# Antibody substitutions at the surface of a Sen15 domain

The target was a Sen15 domain-containing protein from Boletales fungi, named for a subunit of the tRNA-splicing endonuclease. The sequence used may represent just one domain of the protein.

Target sequence: MQNHPSYPVLSQLLAKYPATGGALFQVYNDLTLAQRWTDVEVLDLPACKRAAIKGQRPTTDTDRGPSICVVVPCSLSESISTSWLRAAFTSLDPLPSEIYVAITSEDTSTVYYKISQGIVKPPV

The site consisted of several β-strands, their neighbouring loops and a short stretch of helix. The binder was an antibody Fv, numbered here sequentially along each chain.

Starting Fv: VH: EVQLVESGAEVKKPGSSVKVSCKASGYSFSKSIIHWVRQAPGQGLEWMGGIILRYGMINYAQKFQGRVTITADESTSTAYMELSSLRSEDTAVYYCARAAKGHLLMLAVWGQGTTVTVSS VL: QSALTQPASVSGSLGQSVTISCTGTSSIVGDFRFVSWYQQHPGKAPNLMIYETTRPSGVSNRFSGSKSGNTASLTISGLQAEDEADYYCSSQYRFDPPVFGGGTKLTVL

Folding the sequences together gives this model.
């Protein structure tokens, strides 16, 4: 991790949030190196005890121009609550209509889930 | 030990909706990650969407965004996929699949498939 | 066309080995990740054969997976009649939803 080219960009927030550092590092590299996001900025979300990543998603097959997105990294092994999701939204200014949660798994795969304000959870 | 049993075949008219069920057994349903995959006659597999049940987090393939709704009912251990505004090209077998424990994308268990035919 | 390219068909004789390829269209190695292989007999659901290089419990050791650069391979040794099926690769390609290859029909001669 410390010898990786992305470490200098992330170092302060990795130190501040060591428990979520693996997810942050993995997702940052995913977005910047594999998906080639531009204008990437790392945000501090103290209410969620982690950093988030804001950037411009490049033009895709959807015919839409690049859009500014916020991604919050999480591990599949974590427990995430509705109050956590609310805190993630309300920590962002301006308040976005949607965010992405990036779920990382033990096999290092990452899947992105779009979360909109007013989303209805399945019954559990 | 884990099984996924899907609802029976359906014949639908264009413009209508279909809701396919996927009942899980033999594993904690609330910890499941369920994916939906379809296969048109003579064609390959096409991912439609997935749900992490523990968090209620859902992701849809862009092609189906706005027409597909994935839901679940913990009390019956059943996931659902509803596809609206049906067209003849939606004729396909619809599968549910469960990811292996600790994985997002390792589709270890599959339902038997639900044939949906859209014709006038 | 899928972002994953498979040959439409391959054939092999009983007892021989066959290899089915799955190639990502990007030359960037990080774009082609978490490759899985599924076997599908006519009228049946797909069955997971290989995840990366790992063989799930209950899958014959005649099946193996490998990856080099942006090409993954499923190798089936000691071909048997029941191996005649369609084979699909799947990958998280470029981090959006998983995609499947177009499939390969294996004919056992």
């Amino acid at each position: 991790m410390q010898n990786h080219p992305s470490y200098p960009v992330l170092s302060q927030l990795l130190a501040k949030y060591p428990a979520t550092g693996g997810a942050l590092f993995q997702v940052y590299n995913d977005l910047t190196l594999a998906q080639r996001w531009t204008d990437v900025e790392v945000l501090d979300l103290p209410a969620c005890k982690r950093a988030a990543i804001k950037g411009q998603r490049p033009t895709t097959d959807t015919d839409r121009g690049p859009s500014i997105c916020v991604v919050v990294p999480c591990s599949l092994s974590e427990s995430i609550s509705t109050s956590w999701l609310r805190a993630a939204f309300t920590s962002l200014d301006p308040l976005p209509s949607e965010i992405y949660v990036a779920i990382t798994s033990e096999d290092t795969s990452t899947v992105y889930y779009k979360i909109s304000q007013g989303i209805v959870k399945p019954p559990v | 030990e884990v099984q996924l049993v899907e609802s029976g075949a359906e014949v639908k008219k264009p413009g209508s909706s279909v809701k396919v069920s996927c009942k899980a057994s033999g594993y904690s349903f609330s910890k499941s990650i369920i994916h939906w995959v379809r296969q048109a006659p003579g064609q390959g597999l096409e991912w439609m969407g997935g749900i992490i049940l523990r968090y209620g987090m859902i992701n849809y393939a862009q092609k189906f965004q706005g027409r597909v709704t994935i839901t679940a009912d913990e009390s019956t251990s059943t996931a659902y996929m509803e596809l609206s505004s049906l067209r003849s090209e939606d004729t396909a077998v619809y599968y549910c699949a469960r990811a292996a424990k600790g994985h997002l994308l390792m589709l270890a268990v599959w339902g038997q498939g639900t044939t949906v035919t859209v014709s006038s | 066309q899928s972002a994953l390219t498979q040959p439409a068909s391959v054939s092999g004789s009983l007892g021989q080995s066959v290899t089915i390829s799955c190639t990502g269209t990007s030359s960037i190695v990080g774009d082609f990740r978490f490759v899985s292989w599924y076997q599908q007999h006519p009228g049946k659901a797909p069955n997971l054969m290989i995840y990366e290089t790992t063989r799930p419990s209950g899958v014959s050791n005649r099946f193996s997976g490998s990856k080099s650069g942006n090409t993954a391979s499923l190798t089936i040794s000691g071909l048997q009649a029941e191996d005649e099926a369609d084979y699909y690769c799947s990958s998280q390609y470029r981090f959006d939803p998983p995609v499947f290859g177009g499939g390969t029909k294996l004919t056992v001669l």

All structures and changes in binding described here came from computational prediction, and none was measured. Each design was compared with the template, meaning the best design up to that point.

## 1. Heavy-chain Leu105→Ser

This CDR-H3 leucine had no assignable contacts, because the starting Fv could not be placed reliably on the target. With serine, the design underperformed in silico. Its placement was also uncertain, so no contact explained the result, and the starting Fv remained the template.

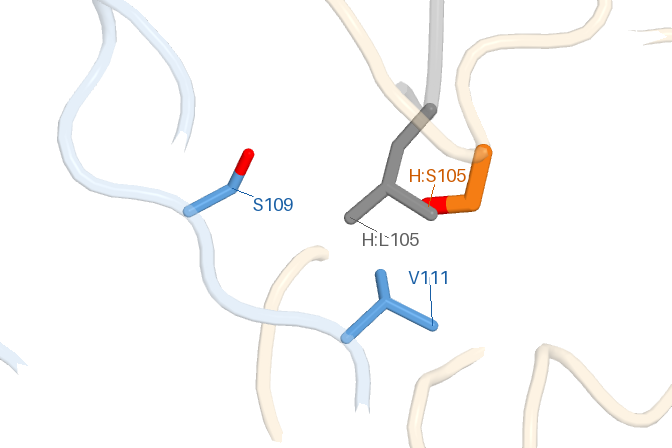
Heavy-chain Leu105→Ser is shown near target Ser109 and Val111, with the old side chain gray, the new one orange and target residues blue. The close-ups each come from a single predicted structure, whose polar contacts are dashed; the description keeps to bonds found in a majority of the models.

## 2. Heavy-chain Met57→Leu

The partners of this CDR-H2 methionine were likewise unknown. The predicted effect of leucine was positive, and the design became the template. The Fv now adopted a defined position, with the leucine against target Val101, Ile103 and Ile115. A branched, less flexible side chain may have settled more readily onto these hydrophobic strand residues.

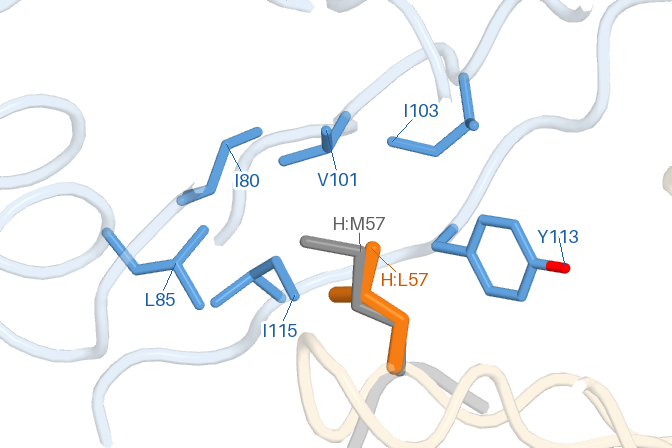
Heavy-chain Met57→Leu is shown with target Ile80, Leu85, Val101, Ile103, Tyr113 and Ile115.

## 3. Light-chain Arg94→His/Phe95→Glu

In CDR-L3, the arginine grazed target Gln35, while the phenylalanine lay against target Arg57 and Tyr112. The modelled interface deteriorated, and the pair was dropped. The Fv no longer had a dependable placement. Losing aromatic packing and making the loop more negative could both have contributed, but their effects were not separable.

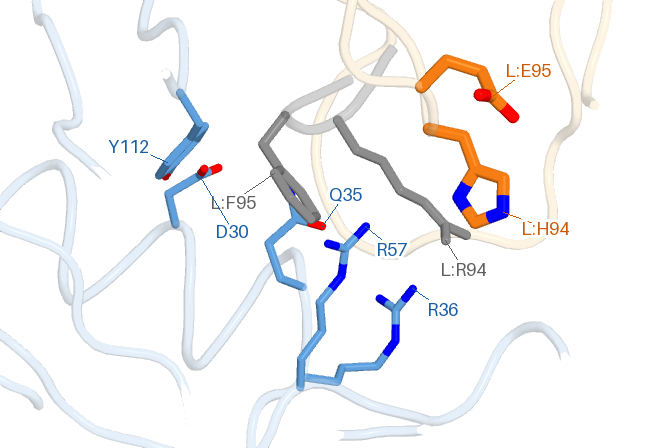
Light-chain Arg94→His/Phe95→Glu is overlaid on the template's pose, near target Asp30, Gln35, Arg57 and Tyr112.

## 4. Heavy-chain Arg54→Ser/light-chain Arg33→Lys

Heavy-chain Arg54 in CDR-H2 hydrogen-bonded to the backbone of target Leu76, and light-chain Arg33 in CDR-L1 formed a salt bridge with target Asp30. Predicted affinity was essentially unchanged, so the template stayed.

Lysine preserved the salt bridge, while serine only brushed the target loop around Glu78. Heavy-chain Tyr55 lost its hydrogen bonds to that loop's backbone but gained packing against target Cys74, and heavy-chain Leu104 reached target Thr110. Gains and losses may have cancelled.

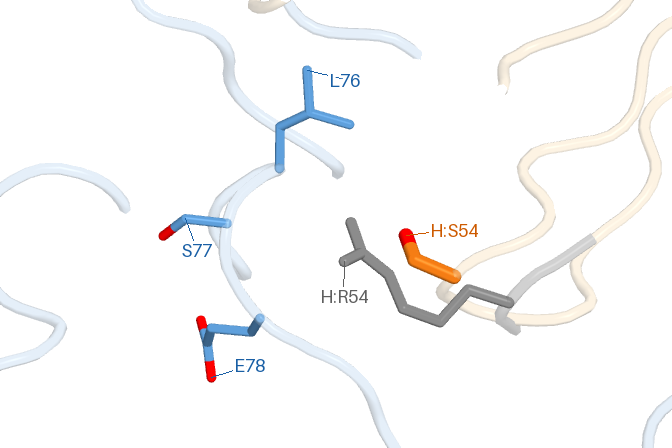
Heavy-chain Arg54→Ser is shown beside target Leu76, Ser77 and Glu78.

## 5. Heavy-chain Arg54→Ser/light-chain Phe34→Lys

The arginine bonded to the backbone of target Leu76 was replaced again, now along with a CDR-L1 phenylalanine that rested on target Thr108 and Ser109. This pair was expected to enhance affinity greatly, and both substitutions were carried forward.

The Fv shifted. Serine lay against target Ser79 and made a main-chain hydrogen bond with Ile80, while lysine contacted target Asp107 and Ser109 and bonded to the Asp107 backbone. Heavy-chain Gly102 also gained a main-chain bond with target Glu106. A small residue plausibly let the backbones approach, and a positive charge suited the acidic loop. The contrast with design 4 hinted that lysine mattered, although neither substitution was made alone.

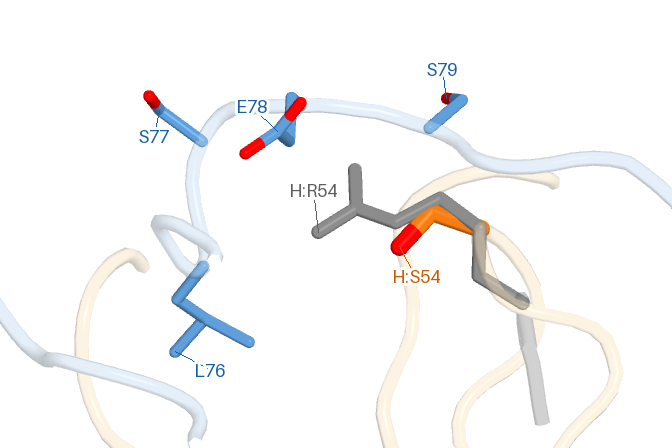
Heavy-chain Arg54→Ser is shown with target Leu76, Ser77, Glu78 and Ser79.

## 6. Light-chain Tyr93→Gly

This CDR-L3 tyrosine had no persistent contact with the target. The glycine design outperformed the template in silico and replaced it. Glycine itself only skimmed target Val111, but light-chain Arg33 gained a hydrogen bond to the backbone of target Thr110, while heavy-chain Leu57 lost contact with target Ile115. The benefit was probably indirect, with less bulk or more backbone freedom helping neighbouring residues fit.

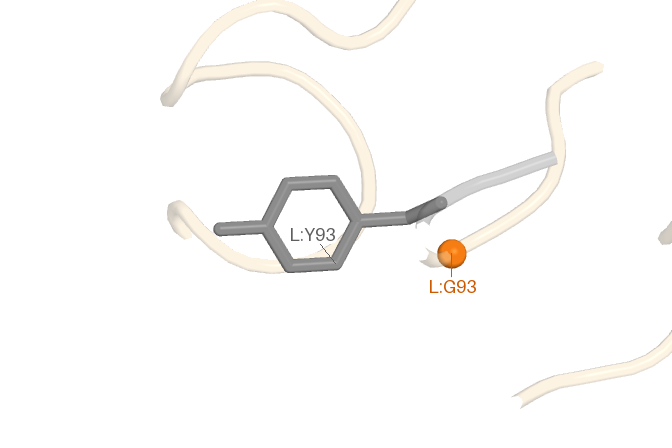
Light-chain Tyr93→Gly is shown with no target residue close enough to draw.

## 7. Light-chain Arg94→Gln

In the new template, this arginine formed a salt bridge with target Asp30, lay against Gln35 and Tyr112, and shared a main-chain hydrogen bond with Tyr112. The predicted effect of glutamine was strongly negative, and it was not kept.

Glutamine retained the packing and the main-chain bond, and hydrogen-bonded to target Gln35. The salt bridge was gone, however, as was the bond between heavy-chain Ser54 and target Ile80. A neutral amide apparently could not stand in for the charge.

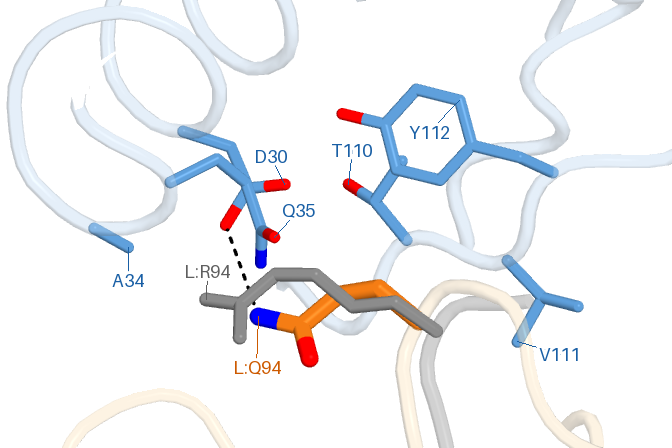
Light-chain Arg94→Gln is shown with target Asp30, Gln35 and Tyr112.

## 8. Heavy-chain His103→Arg/light-chain Arg94→Gln

The CDR-H3 histidine touched and hydrogen-bonded to target Asp107, while the light-chain arginine paired with target Asp30. The modelled interface deteriorated sharply, leaving the template in place.

In a shifted pose, the new heavy-chain arginine scarcely reached target Ser109. Glutamine hydrogen-bonded to target Asp30, Gln35 and the Thr110 backbone, but offered no charge. Since it had already been costly alone, the share due to the histidine substitution was unclear.

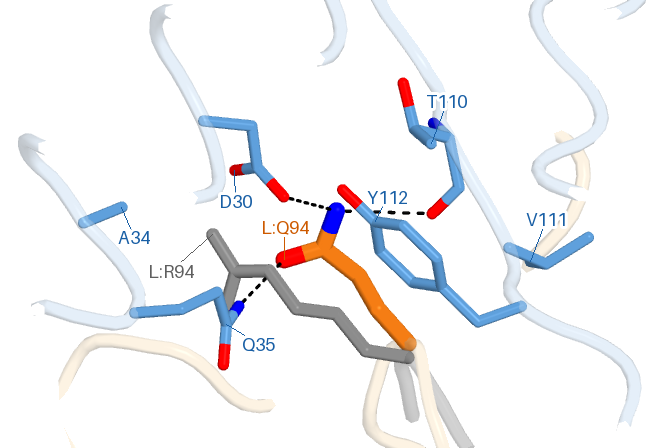
Light-chain Arg94→Gln is shown near target Asp30, Gln35, Thr110 and Tyr112.

## 9. Heavy-chain Leu53→Val/Ile58→Phe

These CDR-H2 residues met the target's C-terminal tail, leucine at Val124 and isoleucine at Pro122. The design underperformed by a wide margin in silico and was set aside.

Phenylalanine contacted target Lys121 and Pro122, but the shorter valine had no lasting partner, and heavy-chain Tyr55 lost target Val101. Reduced reach at one position or added bulk at the other could have disturbed the loop's fit.

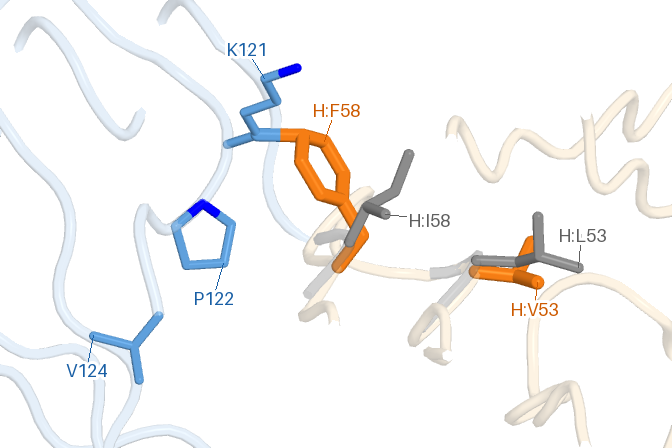
Heavy-chain Leu53→Val/Ile58→Phe is shown with target Lys121, Pro122 and Val124.

## 10. Light-chain Tyr51→Trp

This framework tyrosine leaned on target Asp107 and hydrogen-bonded to it. The predicted effect was neutral, and tyrosine was retained. Tryptophan kept the packing without the hydrogen bond, suggesting either that the bond contributed little or that the larger ring made up for it.

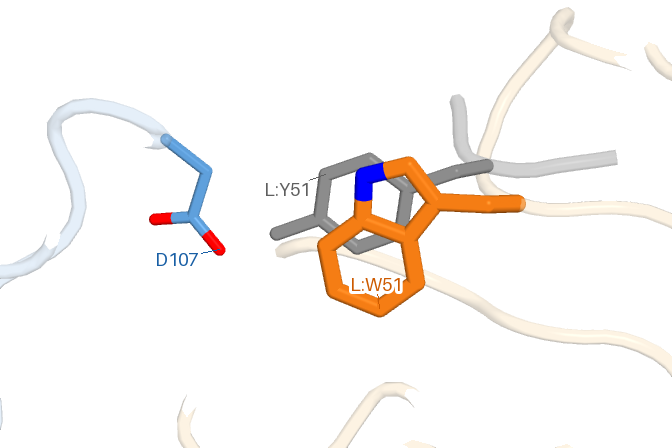
Light-chain Tyr51→Trp is shown beside target Asp107.

## 11. Light-chain Arg94→Leu

Leucine replaced the arginine that bridged to target Asp30 and lay along Gln35 and Tyr112. The substitution was expected to reduce affinity substantially and was discarded.

Leucine touched target Leu31, Gln35 and Tyr112 but made neither the salt bridge nor the main-chain bond. Heavy-chain Ser54 also lost its hold on target Glu78, Ser79 and Ile80. Hydrophobic contact seemed a poor exchange for the charge pair.

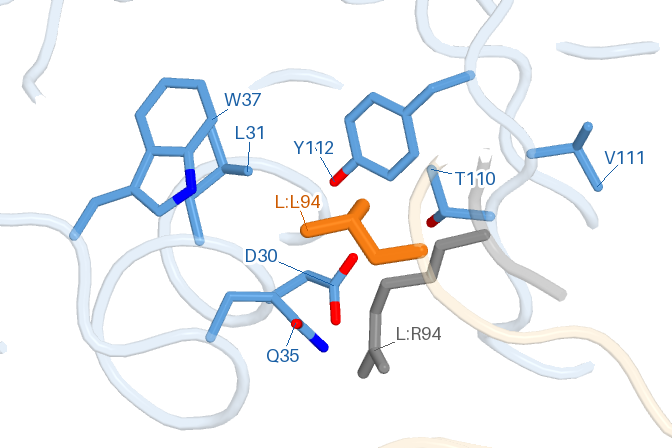
Light-chain Arg94→Leu is shown with target Asp30, Leu31, Gln35 and Tyr112.

## 12. Heavy-chain Tyr55→Leu

This CDR-H2 tyrosine sat among target Cys74, Glu78, Ile80, Val101 and Ile103, and hydrogen-bonded to the Ser75 backbone. The design performed on a par with the template in silico and was not adopted.

Leucine contacted target Glu78, Ser79, Ile80 and Ile103, while heavy-chain Ile52 and Leu57 picked up target Leu76 and Ile103, respectively. These neighbours probably compensated for the smaller side chain.

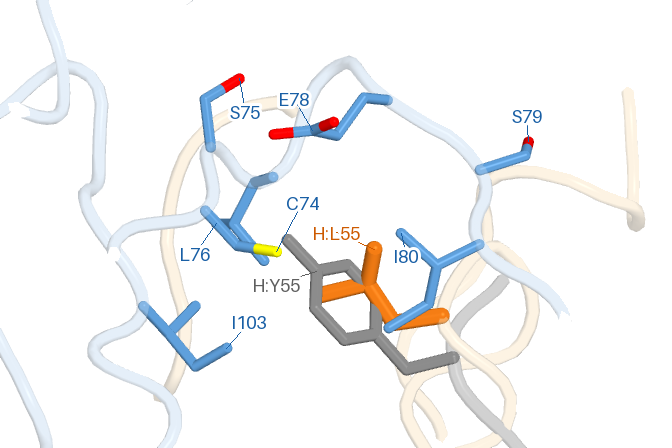
Heavy-chain Tyr55→Leu is shown among target Cys74, Ser75, Glu78, Ile80 and Ile103.

## 13. Light-chain Lys34→His

The lysine introduced in design 5 rested against target Asp107 and Ser109. With histidine the modelled interface deteriorated, so lysine stayed.

Histidine hydrogen-bonded to target Ser109 and touched Val111, but both this position and heavy-chain His103 lost contact with target Asp107. Like the original phenylalanine, a largely uncharged ring may have suited the acidic loop less well than a flexible cation.

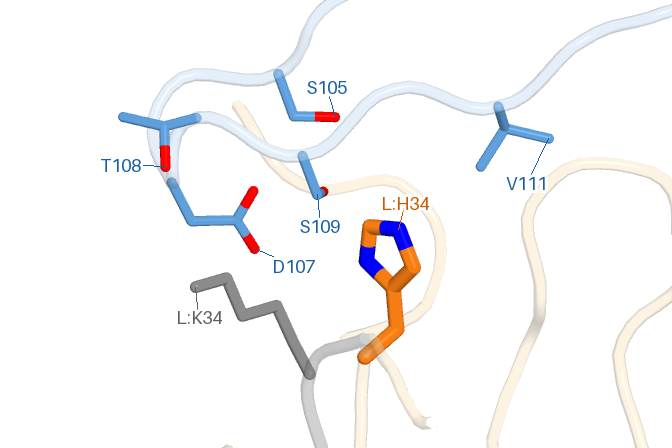
Light-chain Lys34→His is shown with target Asp107, Ser109 and Val111.

## 14. Light-chain Arg94→Phe

Here an aromatic ring replaced the arginine that engaged target Asp30, Gln35 and Tyr112. The predicted effect was negative, and the template was unchanged.

Phenylalanine lay against all of those residues as well as target Ala34, and kept the main-chain bond to Tyr112. That broad packing might explain why it cost less than glutamine or leucine, although it too lacked the salt bridge.

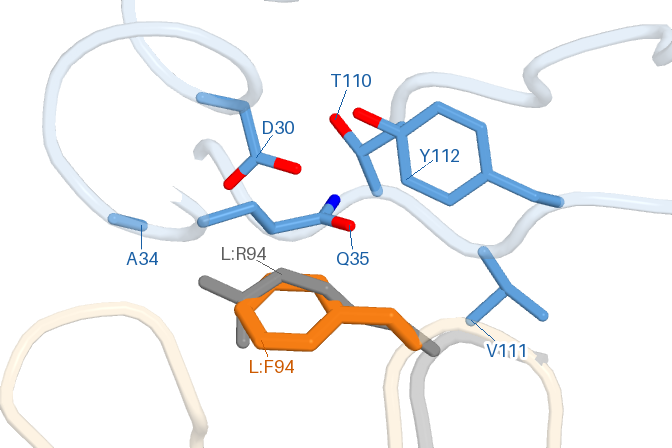
Light-chain Arg94→Phe is shown with target Asp30, Ala34, Gln35 and Tyr112.

## 15. Light-chain Gly93→Asn

The glycine made only glancing contact with target Val111. Asparagine was expected to reduce affinity markedly and was not carried forward.

It found no stable partner. Light-chain Arg33 gained a salt bridge with target Asp30, but heavy-chain Ser54 lost target Ser79 and Ile80, and heavy-chain Tyr55 lost target Val101. Together with design 6, this suggested that a side chain here interfered with the wider fit.

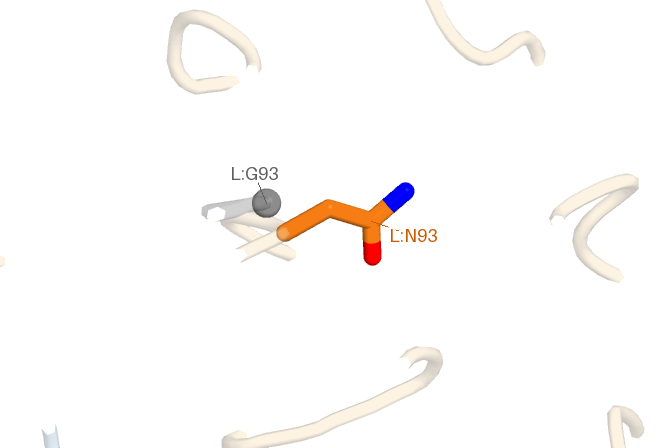
Light-chain Gly93→Asn is shown without target residues, as none lay near enough.

## 16. Heavy-chain Ile33→Val/Tyr55→Leu

The CDR-H1 isoleucine rested on target Leu76, and the tyrosine occupied the patch around target Ile80 and Ile103. The modelled interface held roughly level, so the template stood.

Valine barely reached target Leu76, while leucine kept contact with Glu78, Ile80 and Ile103. Target Ser79 lost its packing with heavy-chain Ser54 but gained a hydrogen bond from heavy-chain Lys31, which may have offset the trimmed side chains.

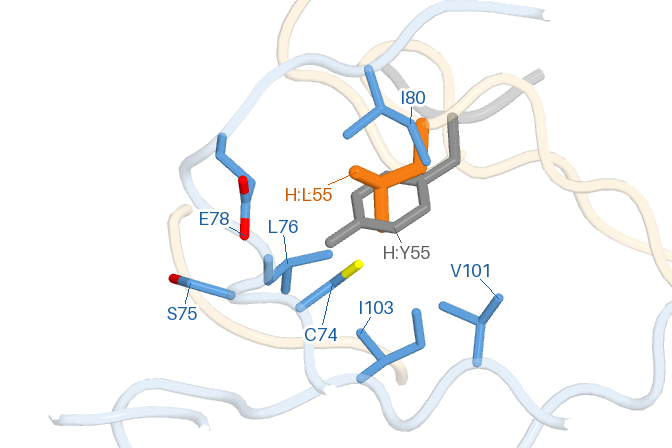
Heavy-chain Tyr55→Leu is shown with target Leu76, Glu78, Ile80, Val101 and Ile103.

## 17. Light-chain Gly93→Phe/Arg94→Gln

The glycine skimmed target Val111, and the adjacent arginine held target Asp30, Gln35 and Tyr112. In silico, the design underperformed severely, and neither substitution was kept.

Phenylalanine made no consistent contact, and glutamine only brushed target Gln35, Arg57 and Tyr112. Light-chain Arg33 took up a salt bridge with target Asp30, but heavy-chain Ser54 and Tyr55 lost contacts. Added bulk and lost charge were both plausible causes.

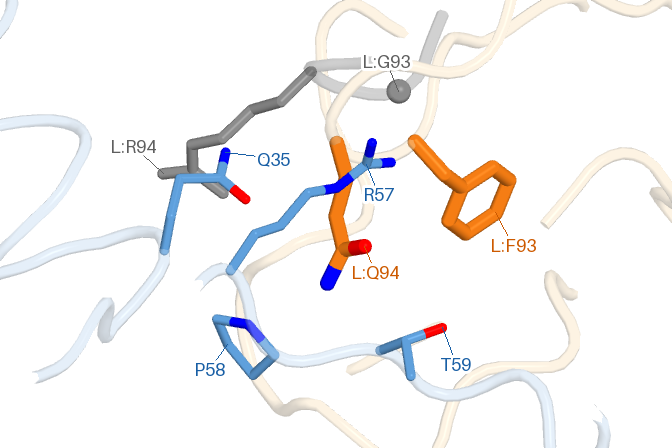
Light-chain Gly93→Phe/Arg94→Gln is shown with the template overlaid on the new pose, near target Gln35, Arg57, Pro58 and Thr59.

## What the predictions favored

Design 6 was the best overall, combining heavy-chain Arg54→Ser/Met57→Leu with light-chain Phe34→Lys/Tyr93→Gly. It far outperformed the starting Fv in silico, and its interface was modelled with confidence.

Final Fv: VH: EVQLVESGAEVKKPGSSVKVSCKASGYSFSKSIIHWVRQAPGQGLEWMGGIILSYGLINYAQKFQGRVTITADESTSTAYMELSSLRSEDTAVYYCARAAKGHLLMLAVWGQGTTVTVSS VL: QSALTQPASVSGSLGQSVTISCTGTSSIVGDFRKVSWYQQHPGKAPNLMIYETTRPSGVSNRFSGSKSGNTASLTISGLQAEDEADYYCSSQGRFDPPVFGGGTKLTVL

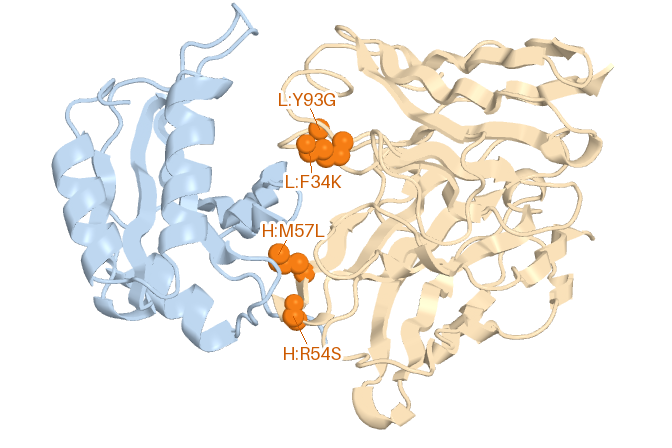
The final complex is shown with the target pale blue, the binder pale orange and side chains that differ from the start as orange spheres.

On the light chain, the predictions most clearly favored arginine at 94, opposite target Asp30, with glycine beside it at 93. They also preferred lysine to a ring at 34, near target Asp107, an acidic residue shared with heavy-chain His103. Light-chain position 51 accepted either tyrosine or tryptophan.

On the heavy chain, they favored a largely hydrophobic CDR-H2, with leucine at 57 against target Tyr113 and either tyrosine or leucine at 55. A small serine at 54 hydrogen-bonded to the target's backbone, though its predicted benefit appeared only alongside light-chain Lys34. Heavy-chain Leu53 and Ile58 and light-chain Phe95 looked worth keeping, on the evidence of paired substitutions only.

The predictions argued against neutral residues at light-chain 94, side chains at light-chain 93 and, on less certain structural grounds, serine at heavy-chain 105. In the designs tried, extra packing or hydrogen bonds never made up for losing the arginine at light-chain 94.